User: The target is an arginine–tRNA ligase from Chloroflexota, possibly just one domain of it.

Target sequence: MTTPDSLAEIVADVARKHLRDDLPTATVQARPKTDLYGAPAFHLWILYDGNVEKPTARLMTSLHRRMWPDLVEHGIGDELISHSFIDKTEDGPWSNLASGSHRPPDVL

Starting nanobody, numbered sequentially like the target: QVQLVESGGGLVQAGGSLRLSCAASGFISDDDLTAWYRQAPGKEREWVAAINDVFNYIKYADSVKGRFTISRDNAKNTVYLQMNSLKPEDTAVYYCYVLDIYDYWGQGTQVTVSA

Predicted complex (target, then binder):
């Protein structure tokens, strides 16, 4: 039996796999959430040191797409995944470009 | 639906203290990033402090370091901003911001510091 917390750890592990080359030192955590319709969702927190490394806009906008095949393999391909990239070296909140929500594409 | 309620603003003399509170009327998880912003008349809104307990992340703007302390009471799902040694330059409307799967803004609370 899988729990929301155990599924969240799978989401975090998948994210770490796909962030390894771009943000190898980032701290990644995922939390179970509920979307506006009451359906299961997850939020990824990705904290990085901007003095060491920075995500590209391409990475930030493509992360879910990169993750999606692995999420499907683990049976969590239908859930909304949102994320926030946080540069711990910058003052203030991270721009909307650093945060996003994404539903998986329709099943083909 | 989540609504943020700020409280604790008011008029205070320079050197005084105030504590602001940001509480949700609905559910907010303990892993949210909560931040305080302020906007003085004629100026752009600026970030003041942020907290996220999951990462042990607490950060302050340089202008308030050592005077302001952000904290969270997870049992009450409330974030506080303790403001000490207040200066007239701290006069502003203070806004609570919560970032999670969605983001939310409070309506603001006025802080006025008289010379």
């Amino acid at each position: 039996m899988t729990t929301p917390d155990s599924l969240a750890e799978i989401v975090a592990d998948v994210a770490r796999k796909h962030l390894r080359d771009d943000l190898p030192t980032a701290t990644v955590q995922a939390r179970p959430k509920t979307d506006l319709y009451g359906a299961p969702a997850f939020h990824l927190w990705i904290l990085y040191d901007g003095n060491v490394e920075k995500p590209t806009a391409r990475l930030m906008t493509s992360l879910h797409r990169r993750m999606w095949p692995d999420l499907v393999e683990h049976g969590i391909g239908d859930e909304l995944i949102s994320h926030s990239f946080i540069d711990k070296t910058e003052d203030g909140p991270w721009s909307n470009l650093a945060s996003g929500s994404h539903r998986p594409p329709d099943v083909l | 639906q989540v609504q943020l309620v700020e409280s604790g603003g008011g008029l205070v003399q320079a050197g005084g203290s105030l504590r602001l509170s940001c509480a949700a009327s609905g559910f907010i998880s303990d892993d949210d990033l909560t931040a305080w912003y302020r906007q003085a008349p004629g100026k752009e809104r600026e970030w003041v402090a942020a907290i996220n307990d999951v990462f042990n992340y607490i950060k302050y703007a340089d202008s308030v370091k050592g005077r302001f302390t952000i904290s969270r009471d997870n049992a009450k799902n409330t974030v506080y901003l303790q403001m000490n040694s207040l200066k007239p330059e701290d006069t502003a409307v203070y806004y609570c911001y919560v970032l999670d799967i969605y983001d939310y803004w409070g309506q603001g609370t006025q802080v006025t510091v008289s010379a």

Advisor: Every structure and binding outcome here is a computed prediction, not a measurement.

User: What happens if the nanobody takes Val54 to Thr, Ile101 to Arg and Tyr102 to Asp together?

Advisor: Computed binding goes down, so the starting design remains the incumbent. In CDR3, Ile101 originally rests against target Leu80, while Tyr102 lies on target Asp35 and Leu36 and hydrogen-bonds to the Leu36 backbone. Val54, in CDR2, only grazes the target. The variant cannot be placed reliably. Putting charges against those leucines is a plausible cause, but no swap is isolated.

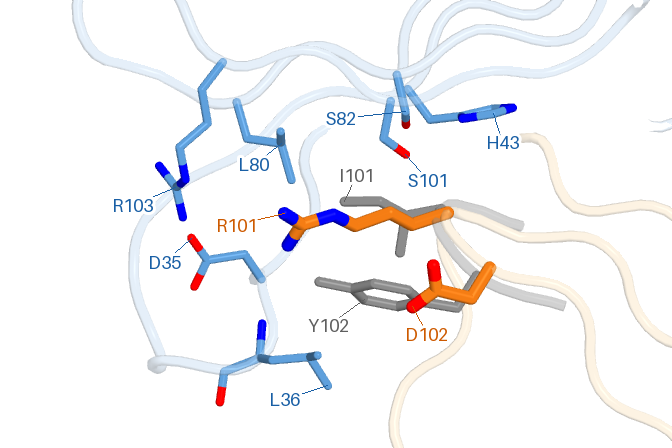
Ile101 to Arg and Tyr102 to Asp, overlaid on the earlier pose near target Asp35, Leu36 and Leu80, with old side chains gray, new ones orange and target residues blue. Throughout, dashed lines are the polar contacts of just the one model drawn; the text goes by what most predictions agree on, which may be fewer bonds.

User: What about Phe27 to Gln, in CDR1?

Advisor: The swap is predicted to be harmless, with no real gain, and is not kept. Neither side chain makes lasting contact with the target in this design, which probably explains the indifference. Elsewhere, binder Ala50 settles against target Trp94.

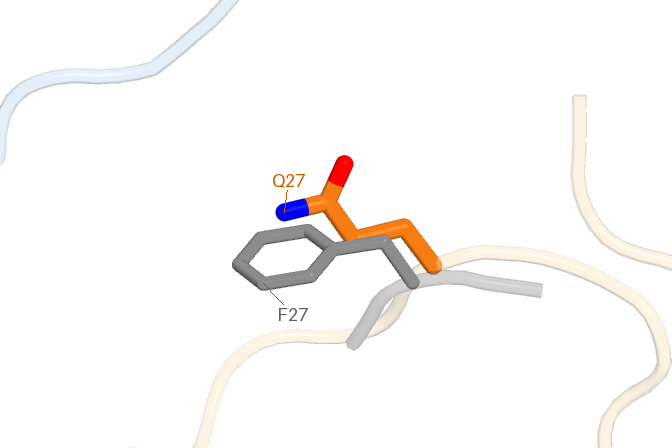
Phe27 to Gln, with no target residue close enough to draw.

User: And Phe55 to Trp with Tyr97 to Gly and Leu99 to Asn?

Advisor: This variant is expected to be a weaker binder and is dropped. Phe55, in CDR2, originally covers target Gln29, Trp45 and Leu47. In CDR3, Leu99 brushes target Trp45 and Tyr97 has no consistent partner. No dependable pose emerges after the swaps. A bulkier ring, a more flexible backbone or the loss of a nonpolar side chain could each contribute.

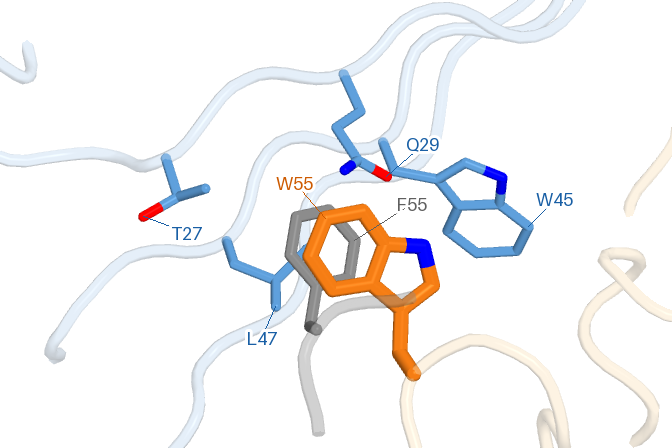
Phe55 to Trp beside target Thr27, Gln29, Trp45 and Leu47.

User: How does Val54 to Leu fare?

Advisor: Computed binding goes up, making this the incumbent. Valine hardly reaches target Gln29 and Arg31, whereas leucine sits against Gln29 and Trp45. Its extra length seems to bring nonpolar surface onto the tryptophan ring. The gain comes even though binder Asp32 loses its salt bridge to target Lys33 and binder Phe55 leaves Gln29.

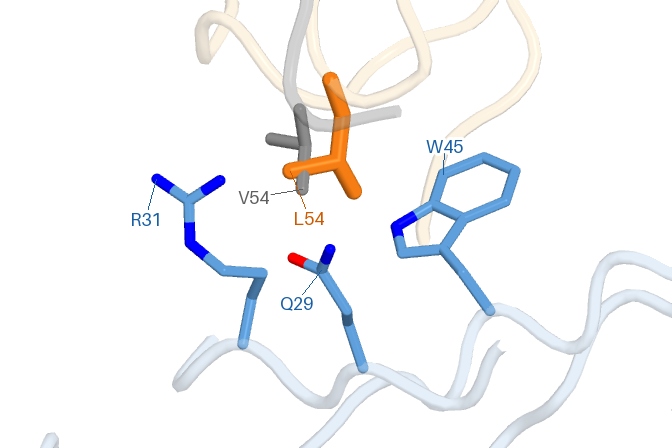
Val54 to Leu beside target Gln29, Arg31 and Trp45.

User: What does Asp103 to Glu do in CDR3?

Advisor: It is predicted to be harmful, so Asp103 stays. The aspartate has no stable target contact, and the longer glutamate merely skims target Ala98, His102, Arg103 and Pro104. Binder Asp32 even regains its salt bridge to target Lys33. These contacts do not explain the decline.

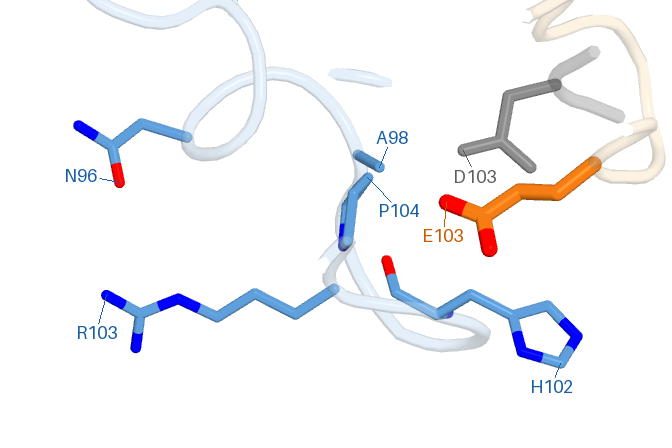
Asp103 to Glu near target Ala98, His102, Arg103 and Pro104.

User: What if Phe55 goes to Leu?

Advisor: Computed binding holds about level, and the incumbent stands. Phenylalanine spans target Thr27, Trp45 and Leu47, while the smaller leucine keeps only Trp45. Binder Tyr57 takes up Leu47 and binder Leu54 meets target Arg31, perhaps compensating. CDR1 loses several polar contacts but recovers the salt bridge from Asp32 to target Lys33.

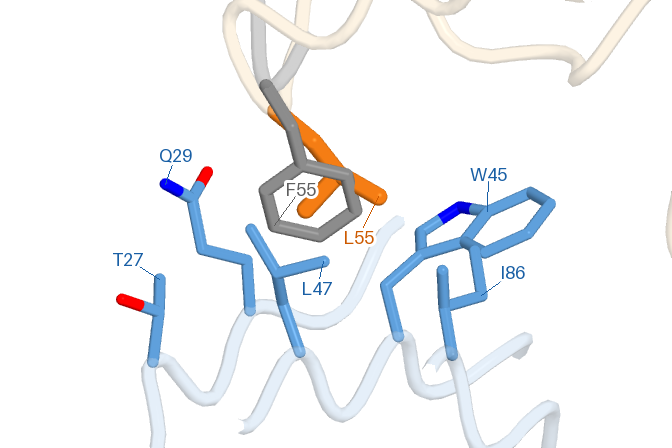
Phe55 to Leu beside target Thr27, Trp45 and Leu47.

User: And Ile101 to Ser?

Advisor: Expect a much weaker binder, and the swap is rejected. Isoleucine nestles against target Lys33 and Leu80, and with serine the prediction finds no convincing arrangement. Because this swap comes alone, it suggests that the site needs nonpolar bulk against the leucine and the lysine's hydrocarbon stem, which a small hydroxyl side chain cannot supply.

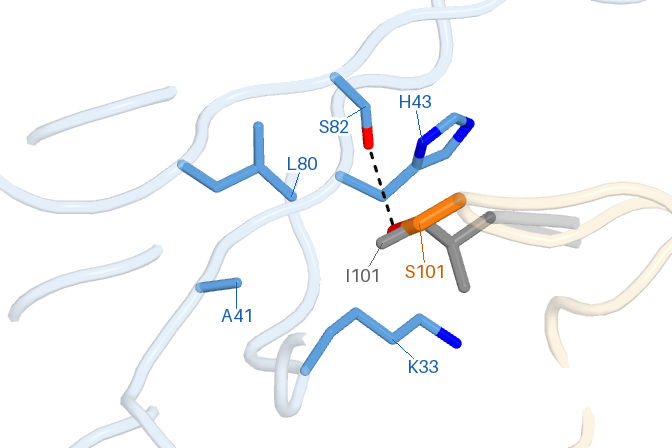
Ile101 to Ser near target Lys33, His43 and Leu80.

User: What about combining Phe27 to Gln, Asp100 to Ser and Asp103 to Glu?

Advisor: Together they are predicted to be helpful, and all three join the incumbent. In CDR3, Asp100's salt bridge to target Lys33 gives way to a hydrogen bond from serine, while binder Asp32 regains its own bridge to that lysine. Positions 27 and 103 have no persistent target contact before or after. Ser100 is a tempting explanation, since the other swaps did not help individually, but it is not tested alone.

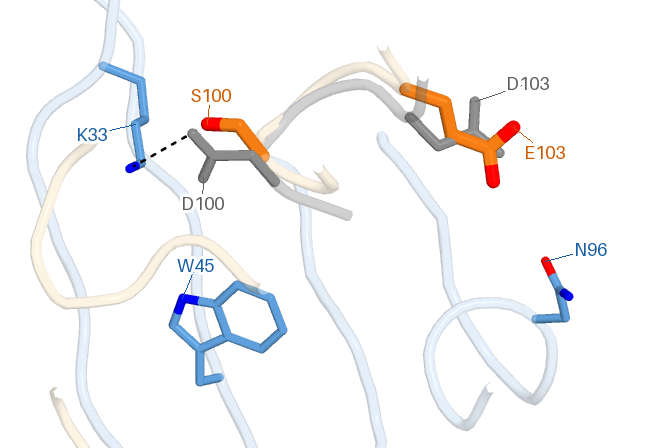
Asp100 to Ser and Asp103 to Glu, with target Lys33, Trp45 and Asn96.

User: How about Asn52 to Phe, in CDR2?

Advisor: The result is expected to be a stronger binder and becomes the incumbent. Asparagine scarcely meets target Trp94, but phenylalanine presses against target Trp45 and Ile86. An aromatic ring likely suits this nonpolar strand surface better than a short amide does. Binder Leu54 also returns to Trp45 and binder Gln27 hydrogen-bonds to the target Thr34 backbone, although binder Asp31 gives up some contact with Trp45.

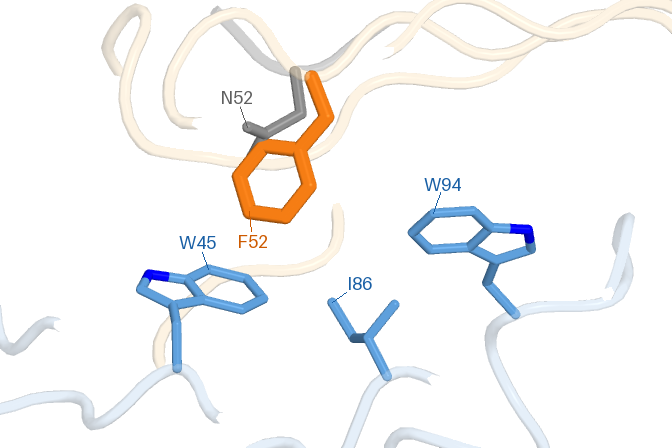
Asn52 to Phe beside target Trp45, Ile86 and Trp94.

User: What comes of Leu54 to Thr?

Advisor: Computed binding falls, so leucine is retained. Leucine contacts target Gln29, Arg31 and Trp45, whereas threonine keeps only Gln29. Like the original valine, it is short and branches near the backbone, and apparently cannot reach the tryptophan. Hydrogen bonds from binder Gln27, Asp31 and Ser100 disappear too.

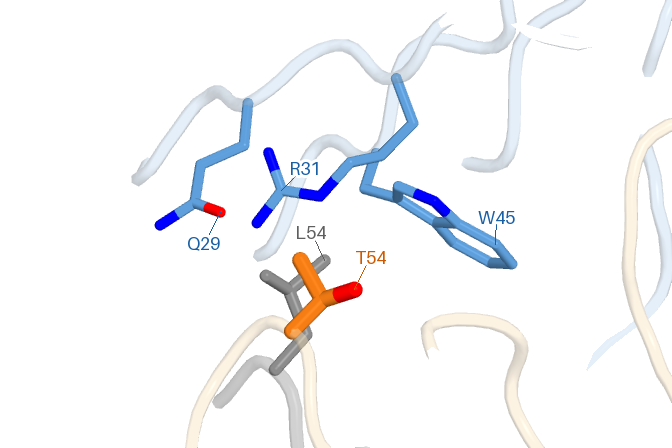
Leu54 to Thr beside target Gln29, Arg31 and Trp45.

User: And Phe55 to Trp with Lys59 to Arg and Tyr102 to Phe?

Advisor: The set is predicted to be harmful and is discarded. Trp55 keeps phenylalanine's partners, and Phe102 still lies on target Leu36. The clearest change is in CDR2, where Lys59 hydrogen-bonds to the backbone of target Lys88 and Glu90 and forms a salt bridge with Asp91. Arginine instead leans on target Trp94. Its broad, flat tip may fit that loop poorly, though the other swaps could share responsibility.

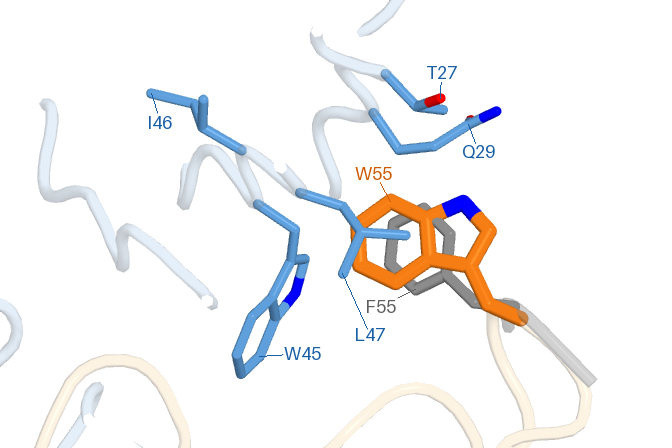
Phe55 to Trp beside target Thr27, Gln29, Trp45 and Leu47.

User: What about Asp31 to Glu with Tyr57 to Phe?

Advisor: Computed binding rises, and both swaps enter the incumbent. In CDR1, Glu31 preserves the salt bridge to target Arg31, though the backbone hydrogen bond to target Trp45 goes. In CDR2, Tyr57 contacts target Lys88 and Trp94 and hydrogen-bonds to the Glu90 backbone; phenylalanine, lacking the hydroxyl, lies on nonpolar Ile86 instead. Binder Gln27 and Ser100 gain backbone hydrogen bonds to target Lys33 and His43, respectively. Neither swap can be credited separately.

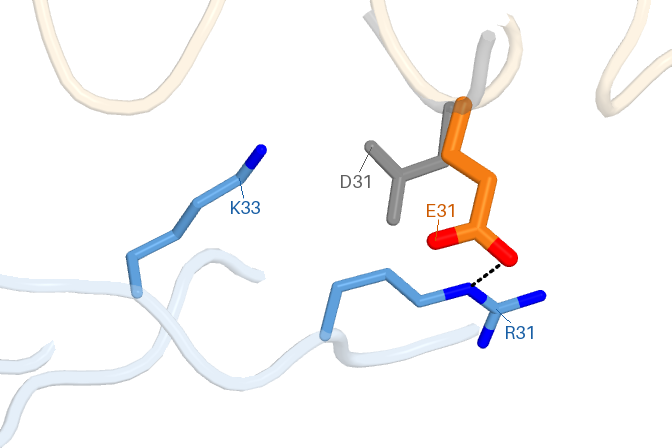
Asp31 to Glu beside target Arg31 and Lys33.

User: What if Gln27 goes back to Phe?

Advisor: That gives a weaker expected binder, so glutamine stays. By now Gln27 lies against target Lys33 and Thr34 and hydrogen-bonds to both, with backbone atoms involved. Phenylalanine holds none of this, and binder Ser100 loses its bond to target His43. A position that seemed indifferent in the starting design apparently matters once the surrounding interface has changed.

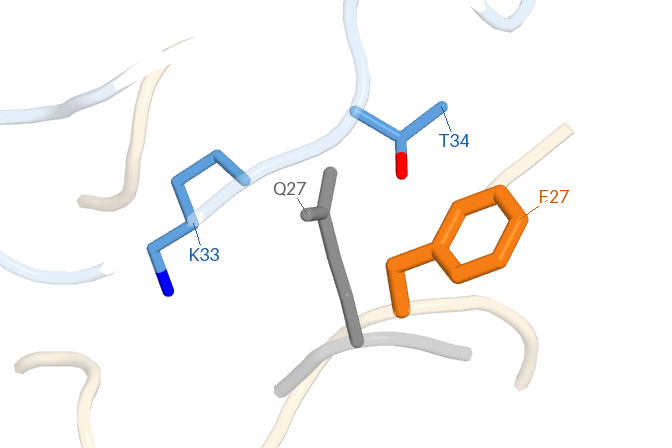
Gln27 to Phe beside target Lys33 and Thr34.

User: How do Leu54 to Phe, Phe57 to Leu and Ser100 to Leu do together?

Advisor: Computed binding drops sharply, and none is kept. Position 54 leaves target Trp45 for Gln29 and Arg31. Position 57 loses target Ile86 and only brushes Leu47. Ser100's hydrogen bonds to target Lys33, His43 and Asn96 give way to a glancing contact with His43, and binder Gln27 loses its hold as well. Both nonpolar packing and polar bonding suffer, so the cause cannot be narrowed to one swap.

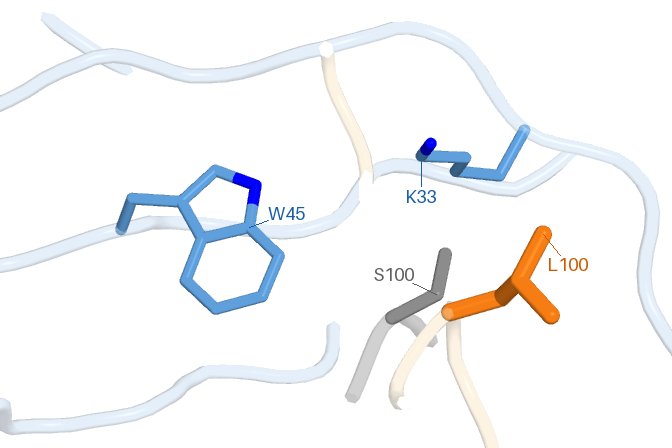
Ser100 to Leu near target Lys33 and Trp45.

User: And Lys59 to Leu with Ser100 to Leu?

Advisor: The pair is predicted to be very harmful, leaving the incumbent unchanged. Lys59 normally bonds to the target Lys88 backbone, pairs with Asp91 and rests on Trp94, while Ser100 supplies the hydrogen bonds just described. With both leucines, no trustworthy complex is modelled. Leucine offers neither a charge nor a hydroxyl, so either loss could matter.

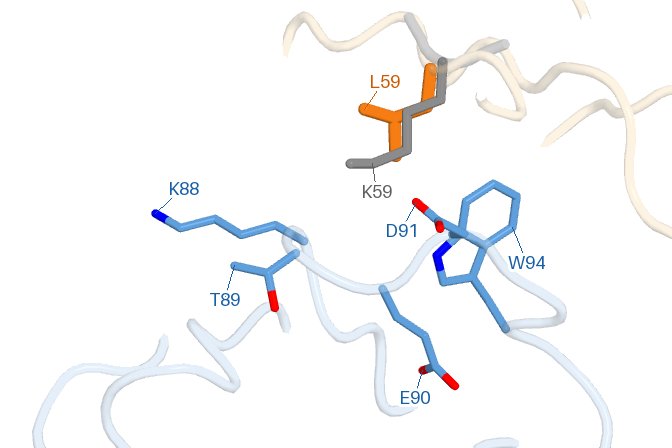
Lys59 to Leu beside target Lys88, Glu90, Asp91 and Trp94.

User: What about Gln27 to Thr with Lys59 to Asp?

Advisor: This variant is expected to be a far weaker binder and is set aside. Threonine only grazes target Lys33, Thr34 and Leu36, without glutamine's hydrogen bonds. Asp59 keeps none of lysine's contacts, plausibly because target Glu90 and Asp91 repel it. The pose shifts, and binder Ser100, Ile101 and Tyr102 lose contacts too. The effects of the two swaps cannot be separated.

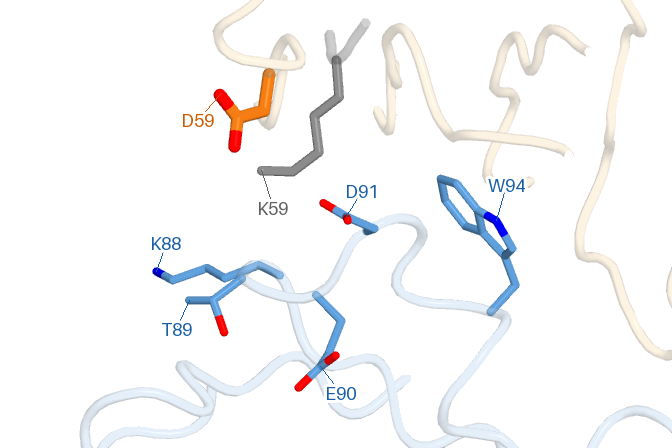
Lys59 to Asp beside target Lys88, Glu90, Asp91 and Trp94.

User: Which design is best overall?

Advisor: The incumbent carrying Phe27 to Gln, Asp31 to Glu, Asn52 to Phe, Val54 to Leu, Tyr57 to Phe, Asp100 to Ser and Asp103 to Glu. It is expected to be a much stronger binder than the start, and its interface is predicted with confidence.

Its sequence is: QVQLVESGGGLVQAGGSLRLSCAASGQISDEDLTAWYRQAPGKEREWVAAIFDLFNFIKYADSVKGRFTISRDNAKNTVYLQMNSLKPEDTAVYYCYVLSIYEYWGQGTQVTVSA

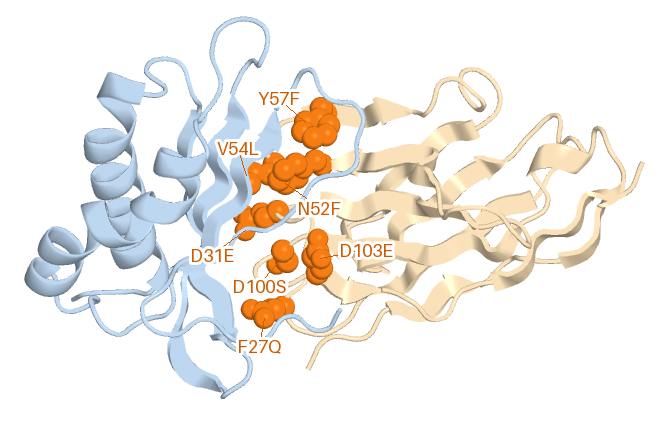
The whole final complex, with the target pale blue, the binder pale orange and side chains that differ from the start as orange spheres.

User: What does this target want from a binder?

Advisor: The predictions favor nonpolar cover over the strand surface around target Trp45, Leu47 and Ile86. Binder Phe52 and Leu54 each help as single swaps, joined by Phe55, where leucine is tolerated, and Phe57. Binder Leu33, Trp47, Ala50 and Leu99 surround target Trp94. Ile101 supplies bulk against target Leu80, and Tyr102 covers target Leu36.

Around that core, they favor matched polar partners: binder Glu31 and Asp32 for target Arg31 and Lys33, Gln27 for target Lys33 and Thr34, a small hydrogen-bonding Ser100, and Lys59 for the acidic loop bearing target Asp91.

They argue against short side chains at binder position 54, serine at 101 and restoring phenylalanine at 27. Replacing Lys59, or putting tryptophan at 55 or leucine at 100, also looks best avoided, though that evidence comes only from combined swaps.